The target is molybdopterin-guanine dinucleotide biosynthesis protein B (MobB) domain-containing protein, from unclassified Thermoplasmatales.

Target sequence: MHTTLEMSEKVFGIYGKSDTGKTTLIIDIVKNLTKEGFNIASIKITNKKIGIDTKGKDTWKHAEAGSKLIVFSSPIETNFIFKKSKDLSEIIKIINQINKYDLILVEGANDKHIPKIRIGNIEERENTIFTYSGNLKEVIEFLKTKFLGGKNDNKS

Starting minibinder: DERERVELTEEEREGVRRRYEYILASGLVDEGEFRAKRQRKVALLRKLARGELTPDEDRELVALFEQFFKLKYRAFLARRRAQQ

Modelled complex:
């Protein structure tokens, strides 16, 4: 399946102004769907020129020395830090190589190829499906309809 | 030429009806119009897979994605209201 089609079928975005509850909505969706056994991946996109790693950590020092990819591995998690920005389609490709997820949620979505939920009254972006009304149950049930009703959407 | 196939098989027709039953039953769209738009979306996806999608066709495909997702949402809302 081409990445653009997967973005339209498995990826949903949430966008809105800062502090409008984007993160809260994503957390609530993830909690509800994982409780029902769905496998969820999530992505946070920012235009800020910031990193996650902390200055002075061993991994940070590896990056300062010139490593293009740093991997931190511990008994509880694995972190991959690519020292080059990747666009959403590249990120989706990587995620799909790791595992099969039922839904990929994107906080801060602007890519025109993914369906999006708007929070608040920010200027509407391409492929906005609806504005969040505060009805979490409605959103959860709609997303579940996509999983159940979308199995053969790609067939002619 | 695969485009010249005028009729779907009975099994294919039933598959389309099952997949889109909630949309078609909603009355929000004419079935003929829905099928035409769906056929156009499939054709554009085939061009995309071959690397032949023009910028104008990419914009059209995005618009079709949006139209279909919005229609799915409206049909979903209509079904919930009917079930209350």
């Amino acid at each position: 399946m081409h990445t653009t089609l997967e973005m339209s079928e498995k990826v949903f975005g949430i966008y809105g102004k800062s502090d409008t509850g984007k993160t809260t909505l994503i957390i609530d969706i993830v909690k509800n769907l994982t409780k029902e056994g769905f496998n969820i991946a999530s992505i946070k996109i920012t235009n800020k020129k910031i990193g996650i790693d902390t200055k002075g950590k061993d991994t940070w020092k590896h990056a300062e020395a010139g490593s293009k990819l740093i991997v931190f591995s511990s008994p509880i998690e694995t972190n991959f830090i690519f020292k080059k920005s990747k666009d959403l389609s590249e990120i989706i490709k990587i995620i799909n190589q790791i595992n099969k997820y039922d839904l990929i949620l994107v906080e801060g979505a602007n890519d025109k190829h993914i369906p999006k939920i708007r929070i608040g009254n920010i200027e509407e972006r391409e492929n906005t499906i609806f504005t969040y009304s505060g009805n979490l149950k409605e959103v959860i049930e709609f997303l579940k309809t996509k999983f159940l009703g979308g199995k053969n959407d790609n067939k002619s | 030429d695969e485009r010249e196939r005028v009729e779907l098989t009975e099994e294919e027709r039933e598959g389309v009806r099952r997949r889109y039953e909630y949309i078609l039953a909603s009355g929000l769209v004419d079935e003929g119009e829905f099928r035409a738009k769906r056929q156009r979306k499939v054709a554009l996806l085939r061009k995309l897979a071959r690397g032949e999608l023009t910028p104008d066709e990419d914009r059209e495909l995005v618009a079709l994605f949006e139209q279909f997702f919005k229609l799915k949402y409206r049909a979903f809302l209509a079904r919930r209201r009917a079930q209350q």

All structures and binding changes here are computed predictions, unconfirmed by measurement.

The first mutant changes the binder's arginine 19 to tyrosine and tyrosine 20 to histidine in helix 1, and arginine 80 to tyrosine in helix 3. Arg19 grazes the target's tail, Tyr20 has no regular partner, and Arg80 forms a salt bridge with target Glu138. Predicted binding goes down sharply, and the model cannot place the binder reliably. Losing the salt bridge may contribute, but the three effects cannot be separated.

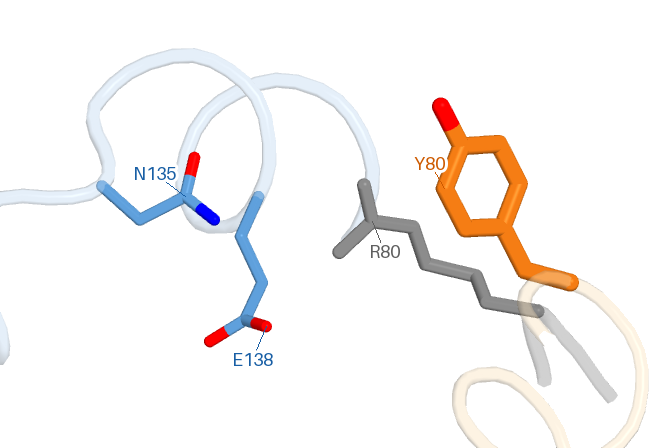
Arginine 80 to tyrosine, overlaid on the earlier pose, with the old side chain gray, the new one orange, and target Asn135 and Glu138 blue. These views use one predicted model apiece and draw its polar contacts as dashes; a bond that most other predictions lack is treated as absent in the text.

Again from the starting design, valine 16 goes to arginine in helix 1 and phenylalanine 69 to asparagine in helix 3. Val16 makes no lasting contact, while Phe69 rests against target Ser8, Pro115 and Ile129. For this mutant, predicted binding strength grows, making it the current lead. The binder shifts, and Asn69 hydrogen-bonds to target Asn127 and Lys146 while still touching Ile129. Arg16 has no consistent partner, so the new polar bonds are the likelier explanation.

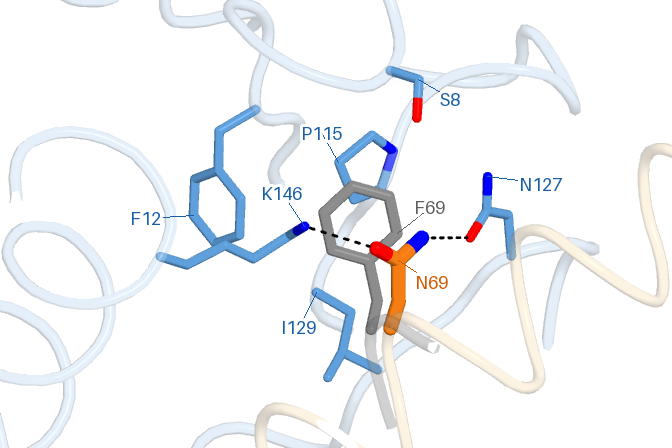
Phenylalanine 69 to asparagine, among target Ser8, Pro115, Asn127, Ile129 and Lys146.

Next come leucine 45 to arginine in helix 2 and tyrosine 73 to leucine in helix 3. Leu45 brushes target Thr4 and Leu5; Tyr73 covers target Ile129, Phe130 and Phe142 and hydrogen-bonds to Glu138. The change badly hurts predicted binding, leaving no dependable pose. Leucine may fill that hydrophobic patch less well than a ring, though the added charge at 45 could also matter.

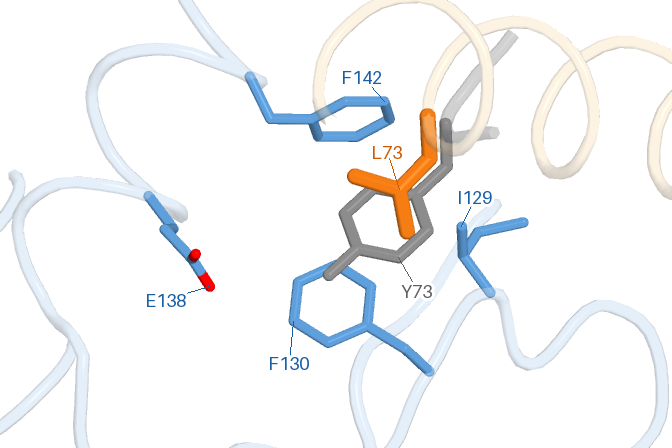
Tyrosine 73 to leucine, beside target Ile129, Phe130, Glu138 and Phe142.

Along helix 3, glutamate 66 goes to lysine, asparagine 69 to glutamate and phenylalanine 76 to tyrosine. Glu66 touches target Asn127 near the like-charged Glu124, Asn69 bonds to target Asn127 and Lys146, and Phe76 lies against target Glu138, Glu141, Phe142 and Thr145. Modelled binding goes down steeply. No trustworthy pose emerges, so disruption of Asn69's hydrogen bonds is only one possible cause.

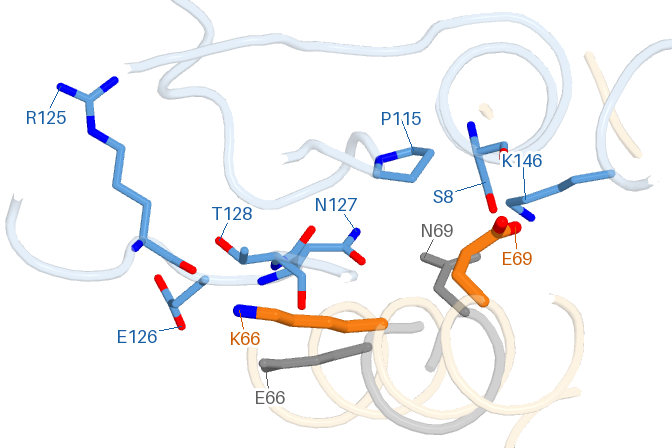
Asparagine 69 to glutamate and glutamate 66 to lysine, overlaid on the earlier pose near target Glu126, Asn127 and Lys146.

Another helix 3 mutant takes phenylalanine 65 to glutamine and lysine 72 to glutamate. Phe65 contacts target Thr4, Ser8 and His113, and Lys72 lies against target Lys146. For this pair, computed binding strength grows, and both mutations join the current lead. Gln65 hydrogen-bonds to target His113, and Glu72 forms a salt bridge with target Lys146. Binder Arg16 and Leu61 also settle against target Glu9 and His113, respectively. Pairing opposite charges and giving the histidine a polar partner may both help.

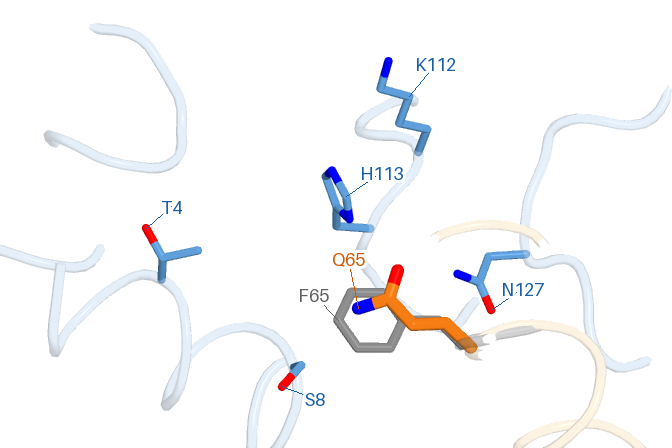
Phenylalanine 65 to glutamine, with target Thr4, Ser8 and His113.

Now glutamate 4 goes to aspartate in the binder's opening loop, and tyrosine 73 to phenylalanine. Glu4 skims target Met1 and His2, while Tyr73 covers the hydrophobic patch and bonds to target Glu138. The change hurts predicted binding. Phe73 keeps the patch but lacks the hydroxyl for that bond, Asp4 makes no regular contact, and binder Arg16 and Arg19 lose interactions with target Glu9. Any of these losses could contribute.

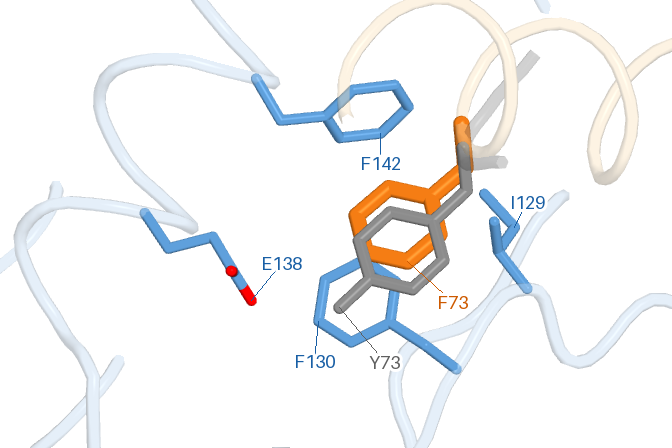
Tyrosine 73 to phenylalanine, facing target Ile129, Phe130, Glu138 and Phe142.

The next mutant alters each helix: glutamate 12 to glutamine, leucine 48 to aspartate and lysine 70 to arginine. Glu12 sits near the like-charged target Glu6, Leu48 touches target Thr4, and Lys70 just reaches target Glu124, Thr128 and Ile129. Predicted binding stays about where it was, and the current lead stands. Gln12 has no steady partner, Asp48 hydrogen-bonds to target Thr4, and Arg70 pairs with target Glu124 and bonds to the Thr128 backbone. Perhaps these polar contacts only repay the cost of displacing water.

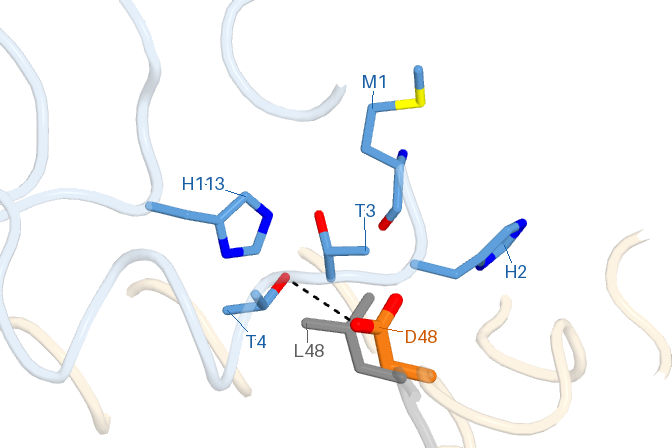
Leucine 48 to aspartate, near target Met1 through Thr4 and His113.

Glutamate 11 to aspartate in helix 1 comes with aspartate 58 to asparagine and glutamate 72 to asparagine in helix 3. All the old residues form salt bridges: Glu11 with target Lys100 and Lys151, Asp58 with target Lys112, and Glu72 with target Lys146. For this mutant, expected binding strength shrinks greatly, and the binder's placement becomes uncertain. Neutralizing two acids and shortening another plausibly weakens the attraction to those lysines.

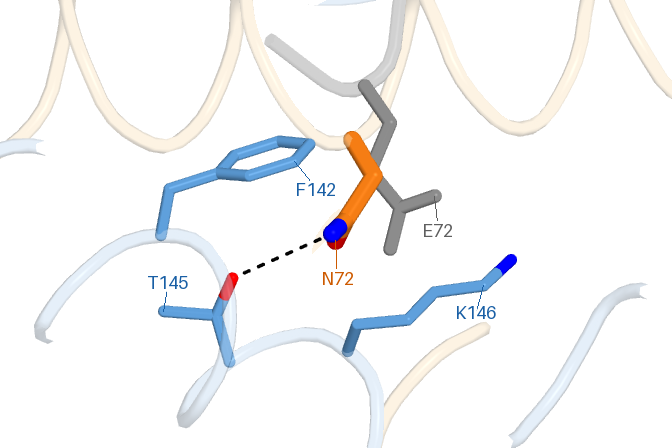
Glutamate 72 to asparagine, beside target Phe142, Thr145 and Lys146.

In helix 3, asparagine 69 goes to tyrosine and leucine 77 to tryptophan. Asn69 links target Asn127 and Lys146, while Leu77 only grazes target Glu138. The change severely hurts modelled binding. Tyr69 presses against target Pro115, Asn127, Ile129 and Lys146 without the old hydrogen bonds, and Trp77 bonds to target Glu138. The binder moves, suggesting that the added bulk disturbs the fit despite making new contacts.

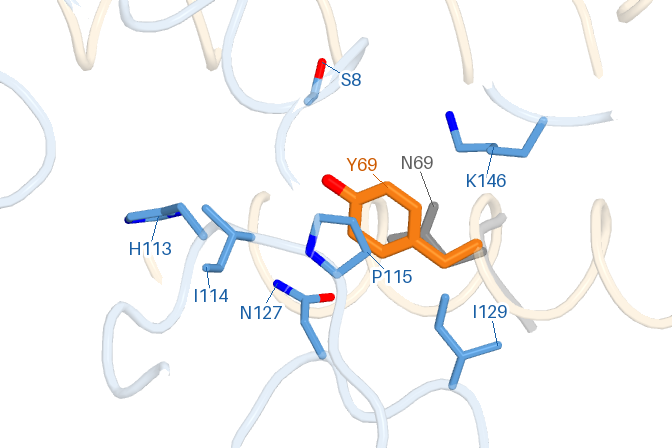
Asparagine 69 to tyrosine, among target Pro115, Asn127, Ile129 and Lys146.

The following pair is arginine 16 to asparagine and lysine 70 to glutamine. In the current lead, Arg16 forms a salt bridge with target Glu9, and Lys70 lightly contacts the target loop around Thr128. Predicted binding goes down. Gln70 gains a hydrogen bond to that threonine's backbone, but the short, neutral Asn16 hardly reaches target Glu9. Arginine's length and charge therefore look useful at 16.

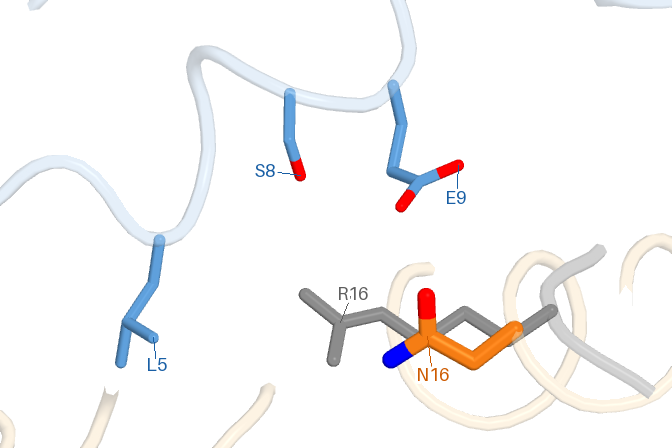
Arginine 16 to asparagine, with target Leu5, Ser8 and Glu9.

Two neighbors change together, glutamine 65 to phenylalanine and glutamate 66 to glutamine. Gln65 hydrogen-bonds to target His113, and Glu66 contacts target Asn127 near Glu124. For this mutant, predicted binding strength shrinks drastically, with no reliable pose. Losing the histidine bond may matter, but earlier leads docked with Phe65, so that hardly explains the size of the drop.

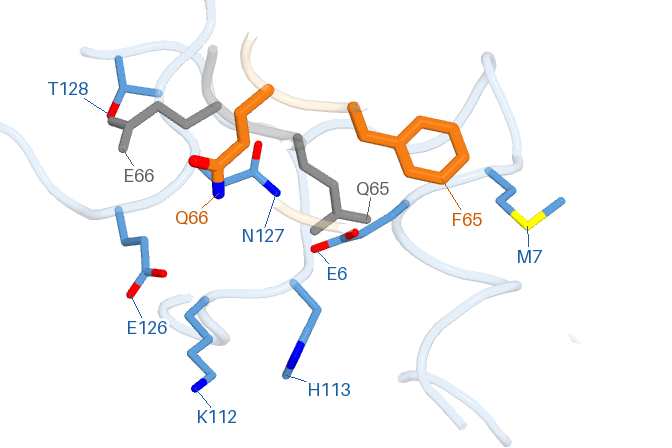
Glutamate 66 to glutamine and glutamine 65 to phenylalanine, near target Lys112, His113, Glu126 and Asn127.

Leucine 48 to aspartate and alanine 49 to valine in helix 2 are combined with tyrosine 73 to phenylalanine. Leu48 touches target Thr4, Ala49 touches target Leu5, and Tyr73 spans the hydrophobic patch and target Glu138. The change greatly hurts computed binding. In a shifted pose, Asp48 meets target His2, Val49 loses contact, and Phe73 keeps only target Phe130 and Phe142. The branched valine may fit poorly where alanine sat, though it is not tested alone.

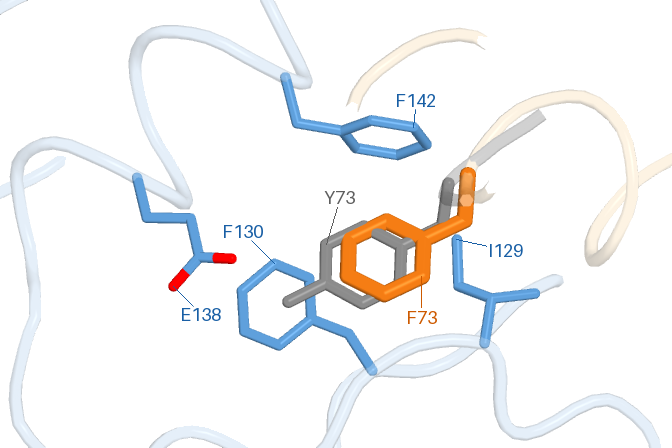
Tyrosine 73 to phenylalanine, with target Ile129, Phe130, Glu138 and Phe142.

Leucine 48 to aspartate and tyrosine 73 to phenylalanine appear again, now with glutamate 66 to serine. Leu48 and Tyr73 start from the same contacts, and Glu66 lies against target Asn127, close to the negative Glu124. Predicted binding goes up, and all three mutations enter the current lead. Asp48 hydrogen-bonds to the target's Thr4 backbone, Phe73 covers the whole patch, and Ser66 still touches target Asn127. Relief of charge repulsion is a plausible reason, but the earlier mutants carrying lysine or glutamine at 66 fared poorly, so small size or the accompanying mutations may matter too.

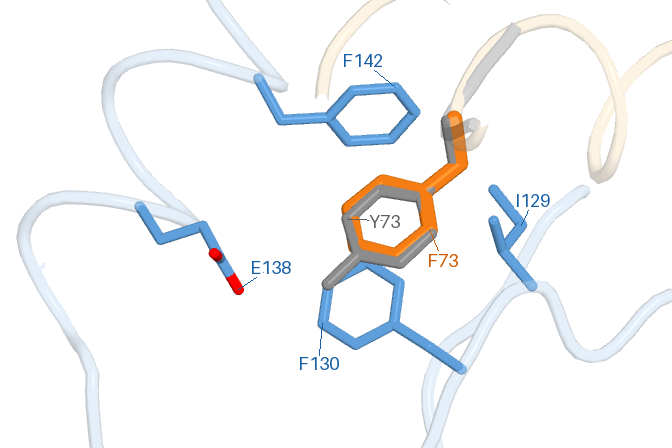
Tyrosine 73 to phenylalanine, alongside target Ile129, Phe130, Glu138 and Phe142.

Next, arginine 59 goes to aspartate and arginine 79 to alanine. Both sit in helix 3 without a lasting target contact. For this pair, modelled binding strength shrinks sharply. Asp59 gains a salt bridge with target Lys112, but the binder shifts: Glu12 leaves target Glu9, and Arg18 loses its bonds to the target backbone at Thr145 and Lys146. The local gain seems outweighed by losses along helix 1.

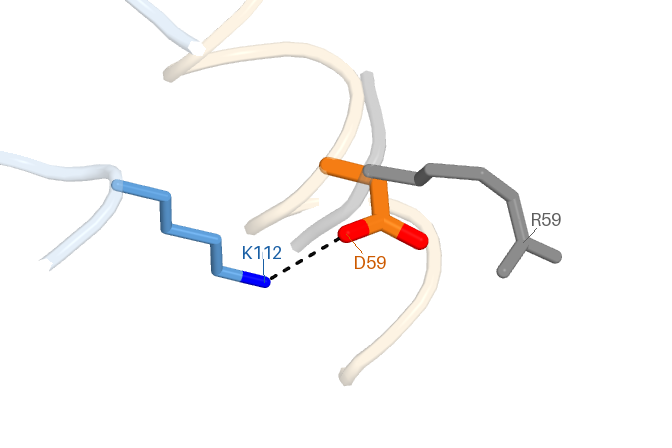
Arginine 59 to aspartate, beside target Lys112.

Arginine 18 to asparagine in helix 1 is paired with lysine 70 to arginine. Arg18 bonds to the backbone of target Thr145 and Lys146 and touches Gly149, while Lys70 skims the target's Thr128 loop. The change badly hurts predicted binding. The pose moves, and Asn18 finds no regular partner, although Arg70 again engages target Glu124 and Thr128. Since Arg70 appeared earlier in a neutral mutant, losing Arg18 is the likelier cause.

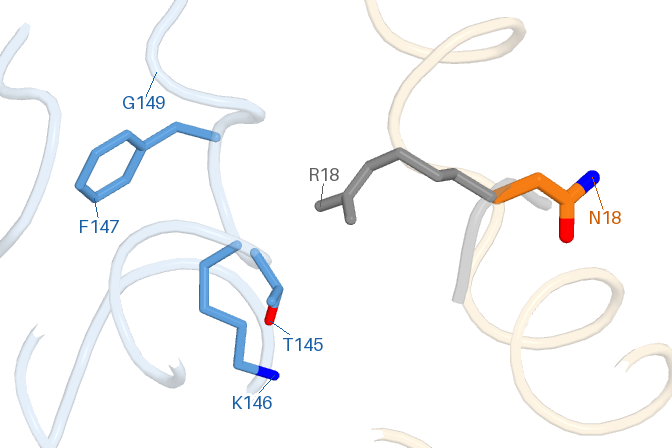
Arginine 18 to asparagine, near target Thr145, Lys146, Phe147 and Gly149.

Another mutant takes arginine 18 to tyrosine and glutamate 72 to glutamine. Both old residues hold target Lys146, Arg18 by its backbone and Glu72 by its charged side chain. Expected binding goes down. Tyr18 keeps only the contact with target Gly149, and Gln72 replaces the salt bridge with a hydrogen bond. Each probably loosens the hold on the end of this target helix.

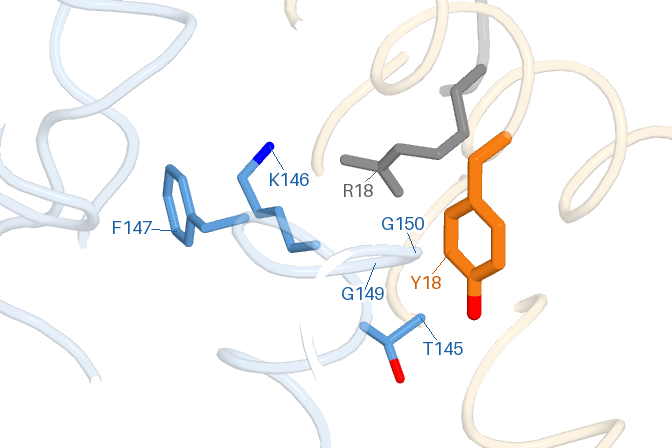
Arginine 18 to tyrosine, with target Thr145, Lys146, Gly149 and Gly150.

Two side chains are shortened, leucine 45 to valine and glutamate 72 to aspartate. Leu45 rests on target Leu5, and Glu72 lies along target Lys146 and pairs with its charge. For this mutant, computed binding strength shrinks greatly. Val45 keeps its contact and Asp72 keeps the salt bridge, but the packing against the lysine disappears and binder Arg18 loses its backbone bonds. The pose shifts, perhaps to accommodate the shorter reach.

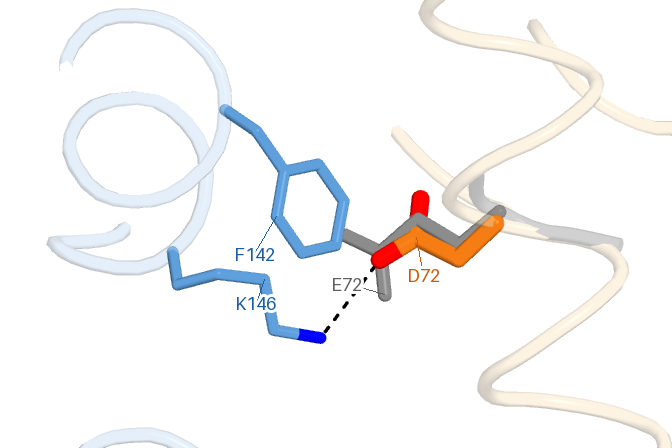
Glutamate 72 to aspartate, beside target Phe142 and Lys146.

Aspartate 48 goes to glutamate, and leucine 53 to isoleucine in the loop after helix 2. Asp48 bonds to the target's Thr4 backbone, while Leu53 has no consistent target contact. The change strongly hurts predicted binding. Glu48 merely brushes target Thr3 and Leu5, and binder Glu12 and Arg18 lose contacts too. The longer acid may overshoot its partner, though that does not clearly explain the distant losses.

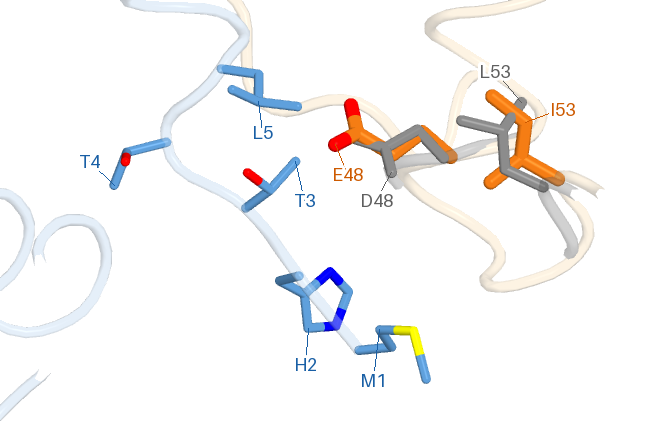
Aspartate 48 to glutamate and leucine 53 to isoleucine, with target Met1 through Leu5.

Arginine 18 to glutamine comes with phenylalanine 73 to leucine. Arg18 holds the target backbone at Thr145 and Lys146, and Phe73 covers target Ile129, Phe130 and Phe142. Modelled binding goes down steeply. Gln18 bonds to the target's Gly150 backbone instead, and binder Arg19 loses its bond to target Lys146. Leu73 touches the same patch as the ring did, so the cause may be the lost backbone bonds, a looser hydrophobic fit, or both.

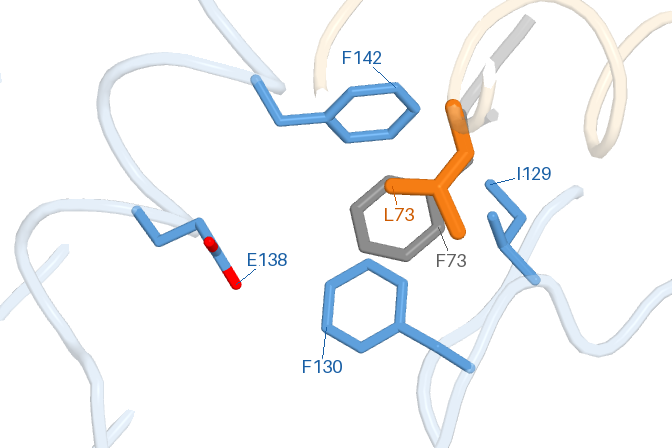
Phenylalanine 73 to leucine, facing target Ile129, Phe130, Glu138 and Phe142.

The best design overall is the current lead, predicted to bind far better than the start and modelled with a confident interface. It carries valine 16 to arginine, leucine 48 to aspartate, phenylalanine 65 to glutamine, glutamate 66 to serine, phenylalanine 69 to asparagine, lysine 72 to glutamate and tyrosine 73 to phenylalanine.

Final sequence: DERERVELTEEEREGRRRRYEYILASGLVDEGEFRAKRQRKVALLRKDARGELTPDEDRELVALQSQFNKLEFRAFLARRRAQQ

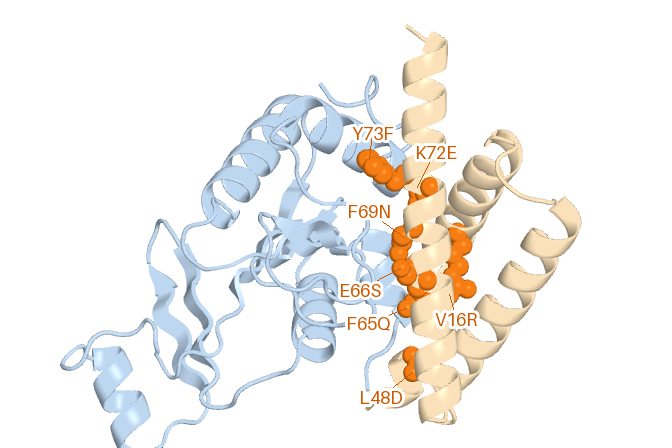
The final complex, with the target pale blue, the binder pale orange, and side chains that differ from the start as orange spheres.

Because the mutations came in groups, the lessons for single positions are inferences. The predictions favor a helix 3 that meets the target's loops and lysines with polar side chains: Asp58 for target Lys112, Gln65 for target His113, a small, neutral Ser66 by target Asn127, Asn69 between target Asn127 and Lys146, and a full-length Glu72 for that same lysine. Farther along, they favor aromatic rings at 73 and 76, flanking target Phe142.

On helix 1, they favor long, positive arginines, at 16 for target Glu9 and at 18 for the target backbone at Thr145 and Lys146. On helix 2, they favor Leu45 and a small Ala49 near target Leu5, with a short Asp48 for the target's Thr4 backbone. They argue against bulky rings at 65 and 69, leucine at 73, neutralizing or shortening the acids that meet target lysines, and any new contact that comes at the expense of Arg18's hold on the target backbone.